Minibinder variants against a Mucilaginibacter BLUF domain-containing protein

The target was a BLUF domain-containing protein from Mucilaginibacter.

Target sequence: MKYLIYMSSATELMNNEQLFELLTVSRKNNTDRNLTGMLLYGEGAFVQVLEGEADILDATYETIKADKRHKNIIQIISGNMEKRNFQNWSMGFKSVDKKMVKEFEDFIDVRNNGLLIEDQTHPAVIVLKTFASANNMV

Starting binder sequence: HFTPEELEEAAALFFDLRKKMARRYPDGDITPDNLMAFLREIAGEYTEEEVRMLEEFLEELAGR

This is the structural model for those sequences.
Amino acid sequence: MKYLIYMSSATELMNNEQLFELLTVSRKNNTDRNLTGMLLYGEGAFVQVLEGEADILDATYETIKADKRHKNIIQIISGNMEKRNFQNWSMGFKSVDKKMVKEFEDFIDVRNNGLLIEDQTHPAVIVLKTFASANNMV
Amino acid sequence: HFTPEELEEAAALFFDLRKKMARRYPDGDITPDNLMAFLREIAGEYTEEEVRMLEEFLEELAGR
Repeated sequence: MKYLIYMSSATELMNNEQLFELLTVSRKNNTDRNLTGMLLYGEGAFVQVLEGEADILDATYETIKADKRHKNIIQIISGNMEKRNFQNWSMGFKSVDKKMVKEFEDFIDVRNNGLLIEDQTHPAVIVLKTFASANNMV
Repeated sequence: HFTPEELEEAAALFFDLRKKMARRYPDGDITPDNLMAFLREIAGEYTEEEVRMLEEFLEELAGR
């Protein structure tokens, strides 16, 4: 099983409706492909982790890179993994805007005062939490 | 190779550098190579150790 984490810039600042539509489609696509992950959004920047079968994940990443809703895609880390970090989430979501977070409760892991992740030392988890901290998402 | 603690520090510096570049050049392309050039433009905003860590991190990103 493989993971990757990347950062990108939204091509324009997204409002709640645009983000909700993005997350709804992403959740469906990930469910259909047996992918799990988490998306963070703050000040026009996305950070996303994806976990799943390597060939499916690589093909999905190519589709993500072609998506015109974002640009400046930088893959931060990828690697092999034995256990999912976001097993219960086809797409989790967290945003710096607390009002936006309320509207997206179906995408949020509400069981943790931070990220509910078993392996706190996993490279993708470290990068994700670092972004969240830098944007006051904790 | 970064330890977990070093990765946290490098990622924090990387996110800071990217945010500064996005503010200075809102229409610019953000790539590992362009971030390296920008780092050298604003190196005085970081310590020498932070610059070395950022350079190492950006080189790994560019090689991937």

All structures and binding effects described here were predicted by computation, and none was measured.

1. E8A and L61A together left predicted affinity about level with the starting design, which remained the baseline. Binder position 8, in the first helix, only grazed target I126 and T130 with either side chain. In the third helix, L61 had packed against target I74 and I76, whereas alanine just brushed I74 and Q75. Binder F15 lost its packing on target V47, I76 and V127, while binder F57 gained contact with I76, which may have offered some compensation.

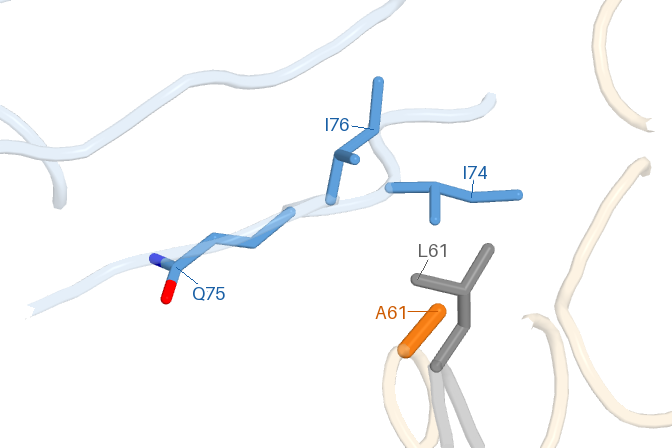
L61A beside target I74, Q75 and I76, with the old side chain in gray, the new one in orange and target residues in blue. Only one of the repeated predictions is pictured each time, with dashes for its possible hydrogen bonds; only those that persist from model to model count as bonds in the text.

2. L7D with E8Q was predicted to diminish binding sharply, and the pair was dropped. Binder L7, in the first helix, had lain against target I77, P123, I126 and V127; aspartate kept only I126. Q8 now packed on target T130, but binder F14, F15 and L61 lost contact with target M7, V47 and I74, respectively. A short, charged side chain on a nonpolar patch was the likelier cause, although the replacements were not tested separately.

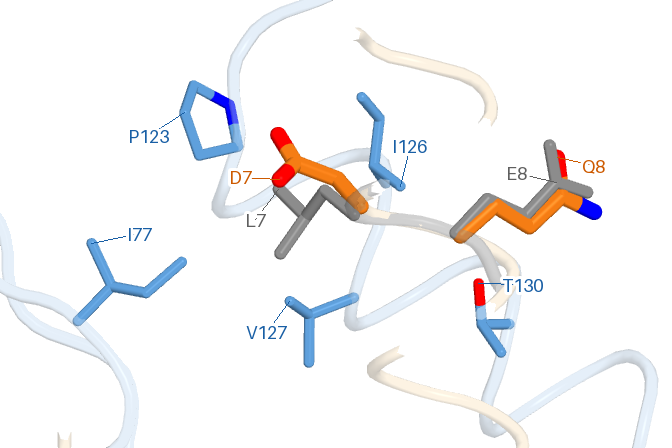
L7D and E8Q with target I77, P123, I126, V127 and T130.

3. R18H was predicted to boost binding and became the new baseline. The arginine, in the binder's first helix, had packed on target M7 and hydrogen-bonded to target S9. Histidine retained the packing and gave up the hydrogen bond, so the contacts alone did not explain the gain. A compact, mostly neutral ring may have suited this spot better than a long, charged chain.

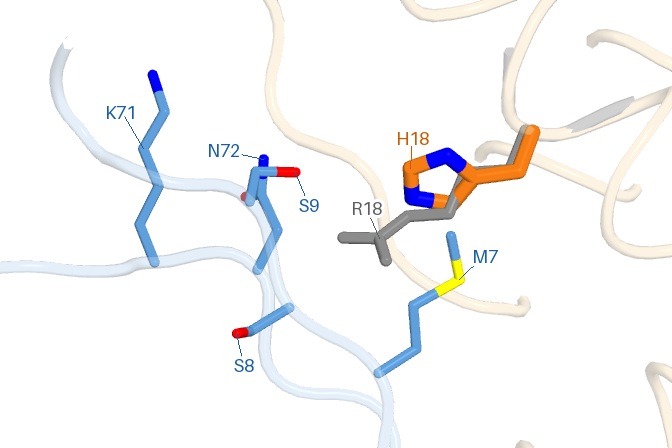
R18H near target M7, S8, S9, K71 and N72.

4. With L61M, predicted affinity hardly moved, so leucine was kept. Methionine still packed on target I76 but no longer on I74, and binder F57 settled against I76 as well. One flexible hydrophobic side chain could apparently stand in for a branched one on this target strand without offering an advantage.

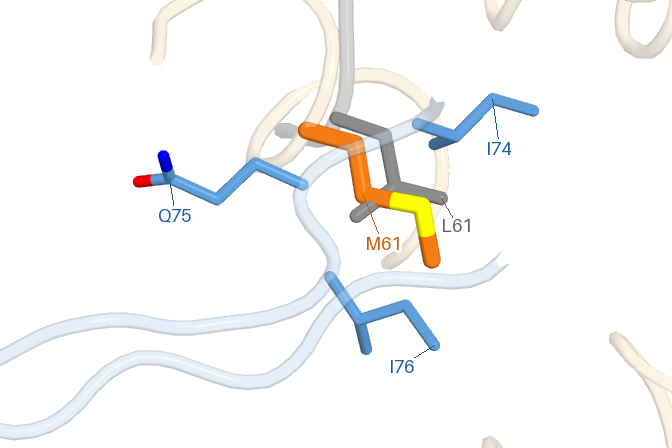
L61M alongside target I74, Q75 and I76.

5. The P4A variant was about as likely to bind as the baseline, by the model, and was not carried forward. Near the start of the binder's first helix, proline had rested on T121 in a target loop. Alanine lost that contact and only skimmed target I126, suggesting that the proline's packing contributed little.

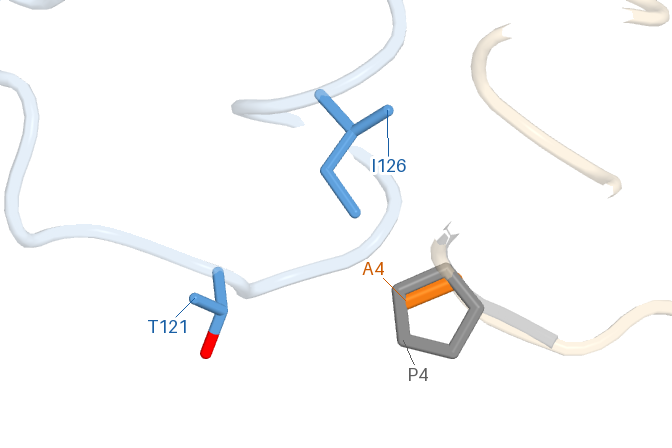
P4A with target T121 and I126.

6. Combining D29E and L61I made no appreciable difference to predicted binding, and the baseline stood. Binder loop position 29 stayed at the fringe of target N72 despite the longer acidic side chain. Like methionine, isoleucine at 61 held on to target I76 and let go of I74. Binder R64 picked up packing on target I77, with no net benefit to the variant.

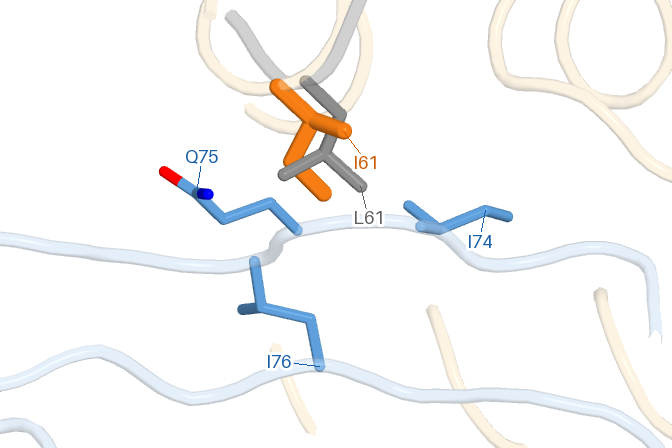
L61I next to target I74, Q75 and I76.

7. Predicted affinity decreased steeply with L35W and L61H, and neither was retained. In the binder's second helix, tryptophan packed on target I74, which L35 had only grazed. H61 left target I74 and I76 for I77, while binder L7 lost I77. Binder H18 gained packing on target S8 and a hydrogen bond to the N72 backbone, and the backbone of binder P26 bonded to target K71. These scattered changes suggested that the binder had shifted, perhaps because of the bulky tryptophan, the more polar histidine or both.

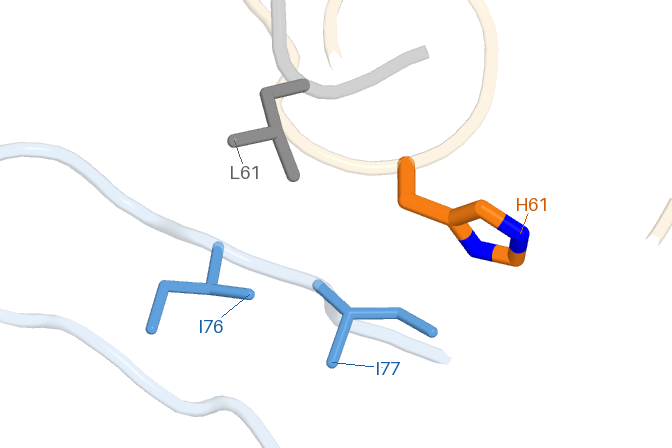
L61H with target I76 and I77, the old binder laid onto the new pose.

8. P4N plus F15W made the binder less likely to bind, by the model, and the baseline was unchanged. N4 traded proline's packing on target T121 for a hydrogen bond to that residue's backbone and packing on I126. Binder F15, in the first helix, had sat among target M7, V47, I76, V127, T130 and F131; tryptophan kept all of these and also reached A134. The added contacts did not account for the decline. The larger ring may have crowded the pocket, but the asparagine could also have been responsible.

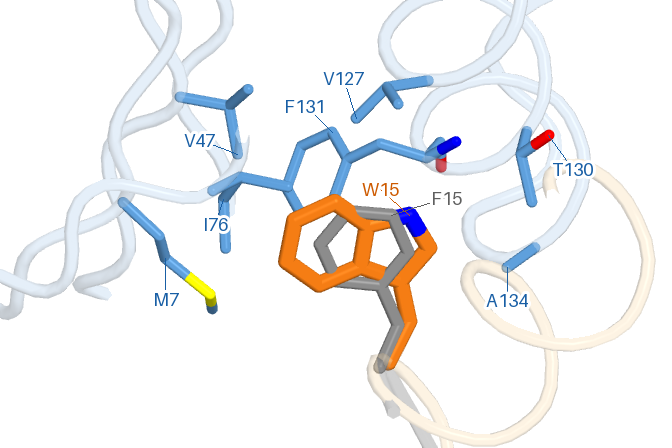
F15W among target M7, V47, I76, V127, T130, F131 and A134.

9. Predicted affinity increased with E56R and R64Q, and both joined H18 in the baseline. Position 56, in the binder's third helix, had no lasting target contact before or after its charge was reversed. At the binder's C-terminus, glutamine preserved the hydrogen bond that R64 had made to the backbone of target I76 and added one to target Q75. An amide, able to both donate and accept hydrogen bonds, plausibly suited this strand, though an indirect contribution from R56 could not be excluded.

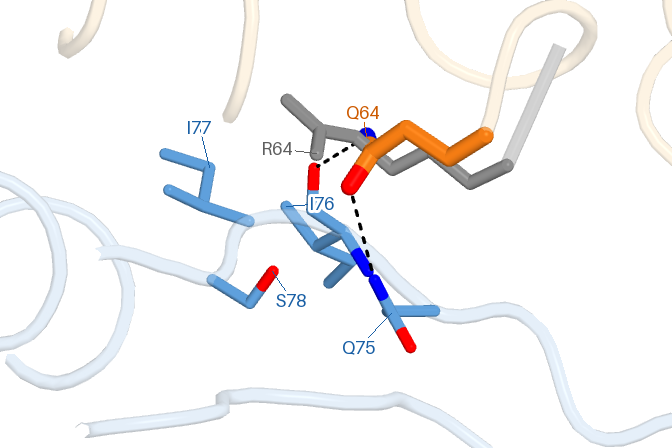
R64Q beside target Q75, I76, I77 and S78.

10. D33E and L61I were predicted to leave binding much as it was, and were set aside. Neither aspartate nor glutamate at position 33, in the binder's second helix, engaged the target consistently. I61 again packed on target I76 without the I74 contact that leucine made. Both replacements preserved the chemical character of their positions, which fitted the flat result.

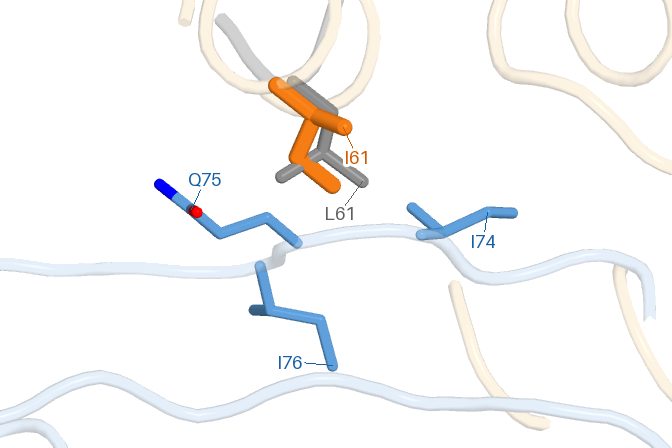
L61I with target I74, Q75 and I76.

11. The variant carrying I30Q and L61A was far less likely to bind, by the model, and was discarded. Binder loop residue I30 had packed on target N72 and hydrogen-bonded to it through its own backbone. Glutamine kept the packing but lost that bond, forming one to target S9 instead. A61 barely reached target I74 and Q75, and although binder F57 packed on I76, binder Q64 lost its bonds to Q75 and the I76 backbone. L61A had been tolerated in variant 1, which cast suspicion on I30Q, but that earlier binder lacked Q64, so alanine might have cost more here.

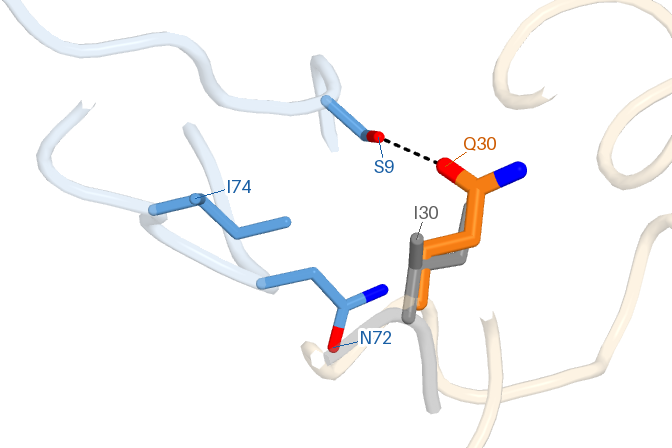
I30Q near target S9, N72 and I74.

12. H18I was predicted to diminish binding, so histidine stayed. Isoleucine packed on target M7, as histidine and arginine both had, and the contacts therefore did not explain the difference. Since histidine had been favored over both a long cation and a branched hydrocarbon, its flat shape and moderate polarity may have matched a site bordered by nonpolar M7 and polar S9.

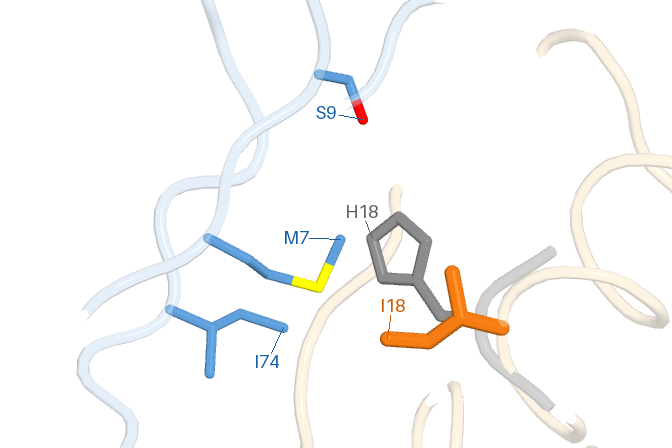
H18I with target M7, S9 and I74.

13. A large decrease in predicted affinity followed K19Q and P32H, and the baseline was retained. Binder K19, in the first helix, had formed a salt bridge with target E43, which neutral glutamine reduced to a hydrogen bond. Binder P32, in the second helix, had packed on target I74, whereas histidine found no stable partner. Losing the charge pair, losing the proline's packing and rigidity, or both could have caused the drop.

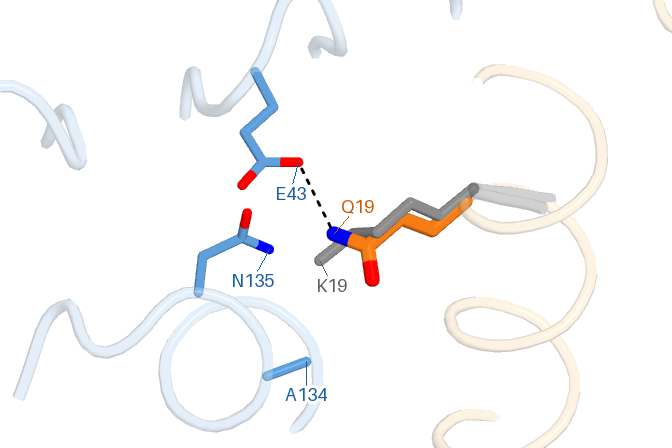
K19Q near target E43, A134 and N135.

14. On its own, F57N was predicted to diminish binding greatly, and it was not adopted. This third-helix phenylalanine had made only glancing contact with target I76, and asparagine made none that persisted. Binder Q64 also lost its hydrogen bonds to target Q75 and the I76 backbone. So large an effect from so marginal a contact suggested a structural role: the ring may have supported the binder's helical packing and held its C-terminal end against the target.

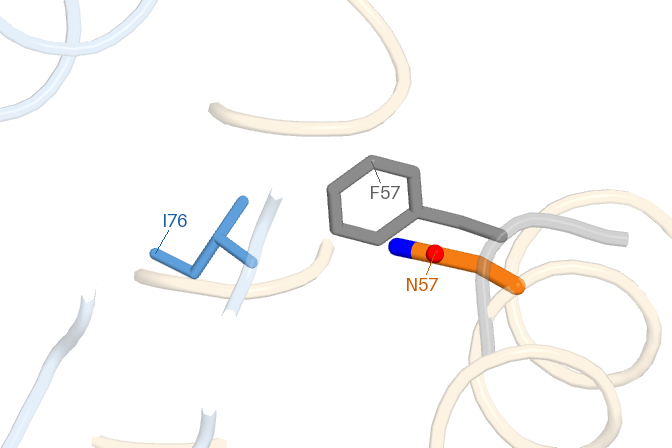
F57N with target I76.

15. L61I alone produced no clear change in predicted affinity, and leucine remained in the baseline. Isoleucine packed on target I76 but not I74, binder F57 closed on I76, and binder Q64 gained a hydrogen bond to the backbone of target S78. This agreed with the paired variants containing I61, in which the local contacts had also rearranged without a net gain.

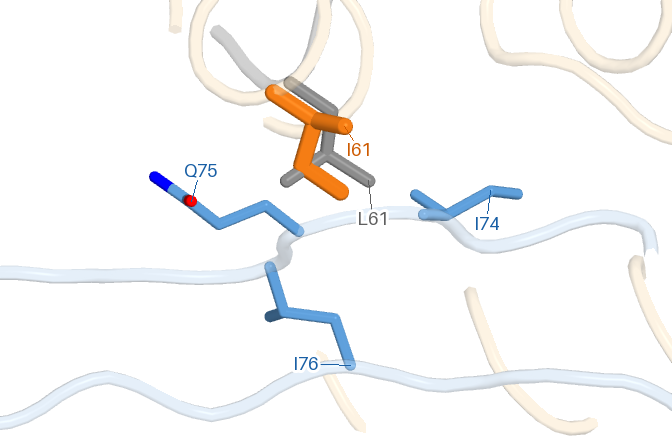
L61I beside target I74, Q75 and I76.

16. By the model, E9R made the binder neither more nor less likely to bind to any notable degree, so it was left out. Neither side chain at this first-helix position made steady contact with the target. The charge reversal was probably tolerated because it lay outside the interface.

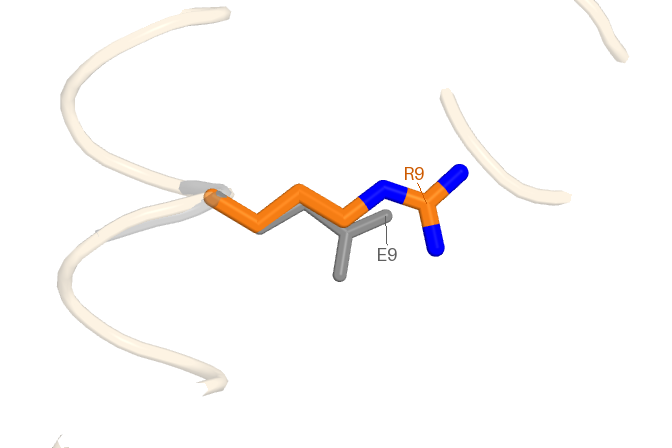
E9R, with no target residue close enough to be drawn.

17. Predicted binding was essentially unchanged by D29E alone, and aspartate was kept. As in variant 6, both acids at this binder loop position only brushed target N72. The extra methylene group lengthened the side chain without creating a new interaction.

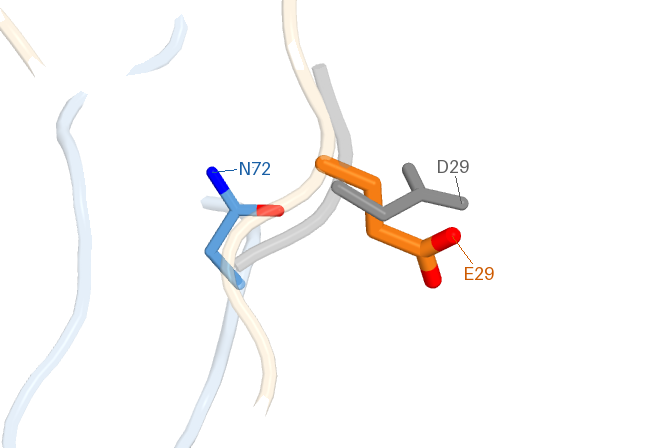
D29E next to target N72.

18. F15L together with P26T was predicted to diminish binding severely, and the pair was dropped. Leucine still packed on target M7, T130 and F131 but lost V47, I76 and V127. In the binder loop, P26 had lightly touched target K71, and threonine had no sustained contact. An underfilled pocket was a plausible cause, although similar F15 contacts had vanished in variant 1 without a net penalty. The loss of the aromatic ring itself, or of proline's restraint on the loop, may also have mattered.

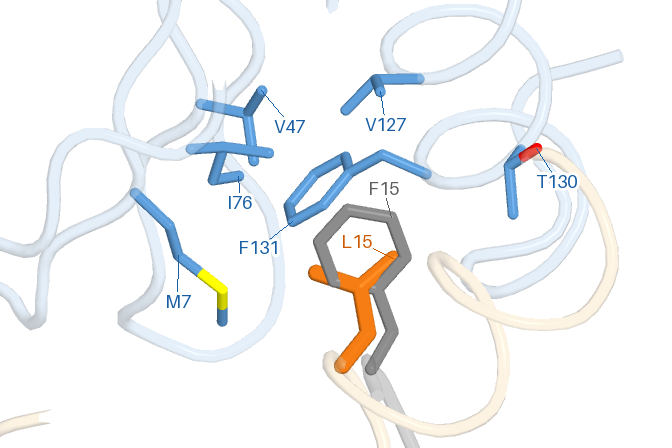
F15L among target M7, V47, I76, V127, T130 and F131.

The best design overall was variant 9, which carried R18H, E56R and R64Q. It was predicted to bind better than the starting design, with a confidently modelled interface.

Final binder sequence: HFTPEELEEAAALFFDLHKKMARRYPDGDITPDNLMAFLREIAGEYTEEEVRMLERFLEELAGQ

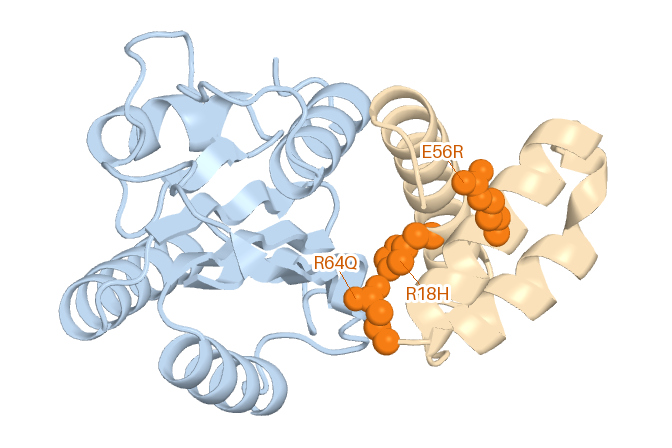
The whole final complex, with the target in pale blue, the binder in pale orange and the side chains that differ from the start as orange spheres.

For this target, the predictions favored a nonpolar face on the binder's first helix. L7 covered target I77, P123, I126 and V127, A11 met T130, F14 lay on M7, I74 and I76, and F15 occupied the pocket lined by M7, V47, I76, V127, T130 and F131. A11 and F14 were never varied. Variants with aspartate at 7, or with leucine or tryptophan at 15, fared worse, though each carried a second replacement.

Around that core, the model preferred histidine to arginine or isoleucine at binder position 18, against target M7. It also favored Q64, bonded to target Q75 and the I76 backbone, in combination with R56. Paired variants supported keeping binder K19 for its salt bridge to target E43, I30 with its backbone bond to N72, and P32 against I74. Binder F57 was worth preserving despite its slight target contact, while position 61 accepted leucine, isoleucine or methionine against target I76.

The predictions argued against a small polar residue at 57, against combining tryptophan at 35 with histidine at 61, and against combining glutamine at 30 with alanine at 61. Alanine at 4 and the replacements tried at 9, 29 and 33 offered no predicted gain. Extra contacts were an unreliable guide by themselves, since several variants that gained them were predicted to bind less well.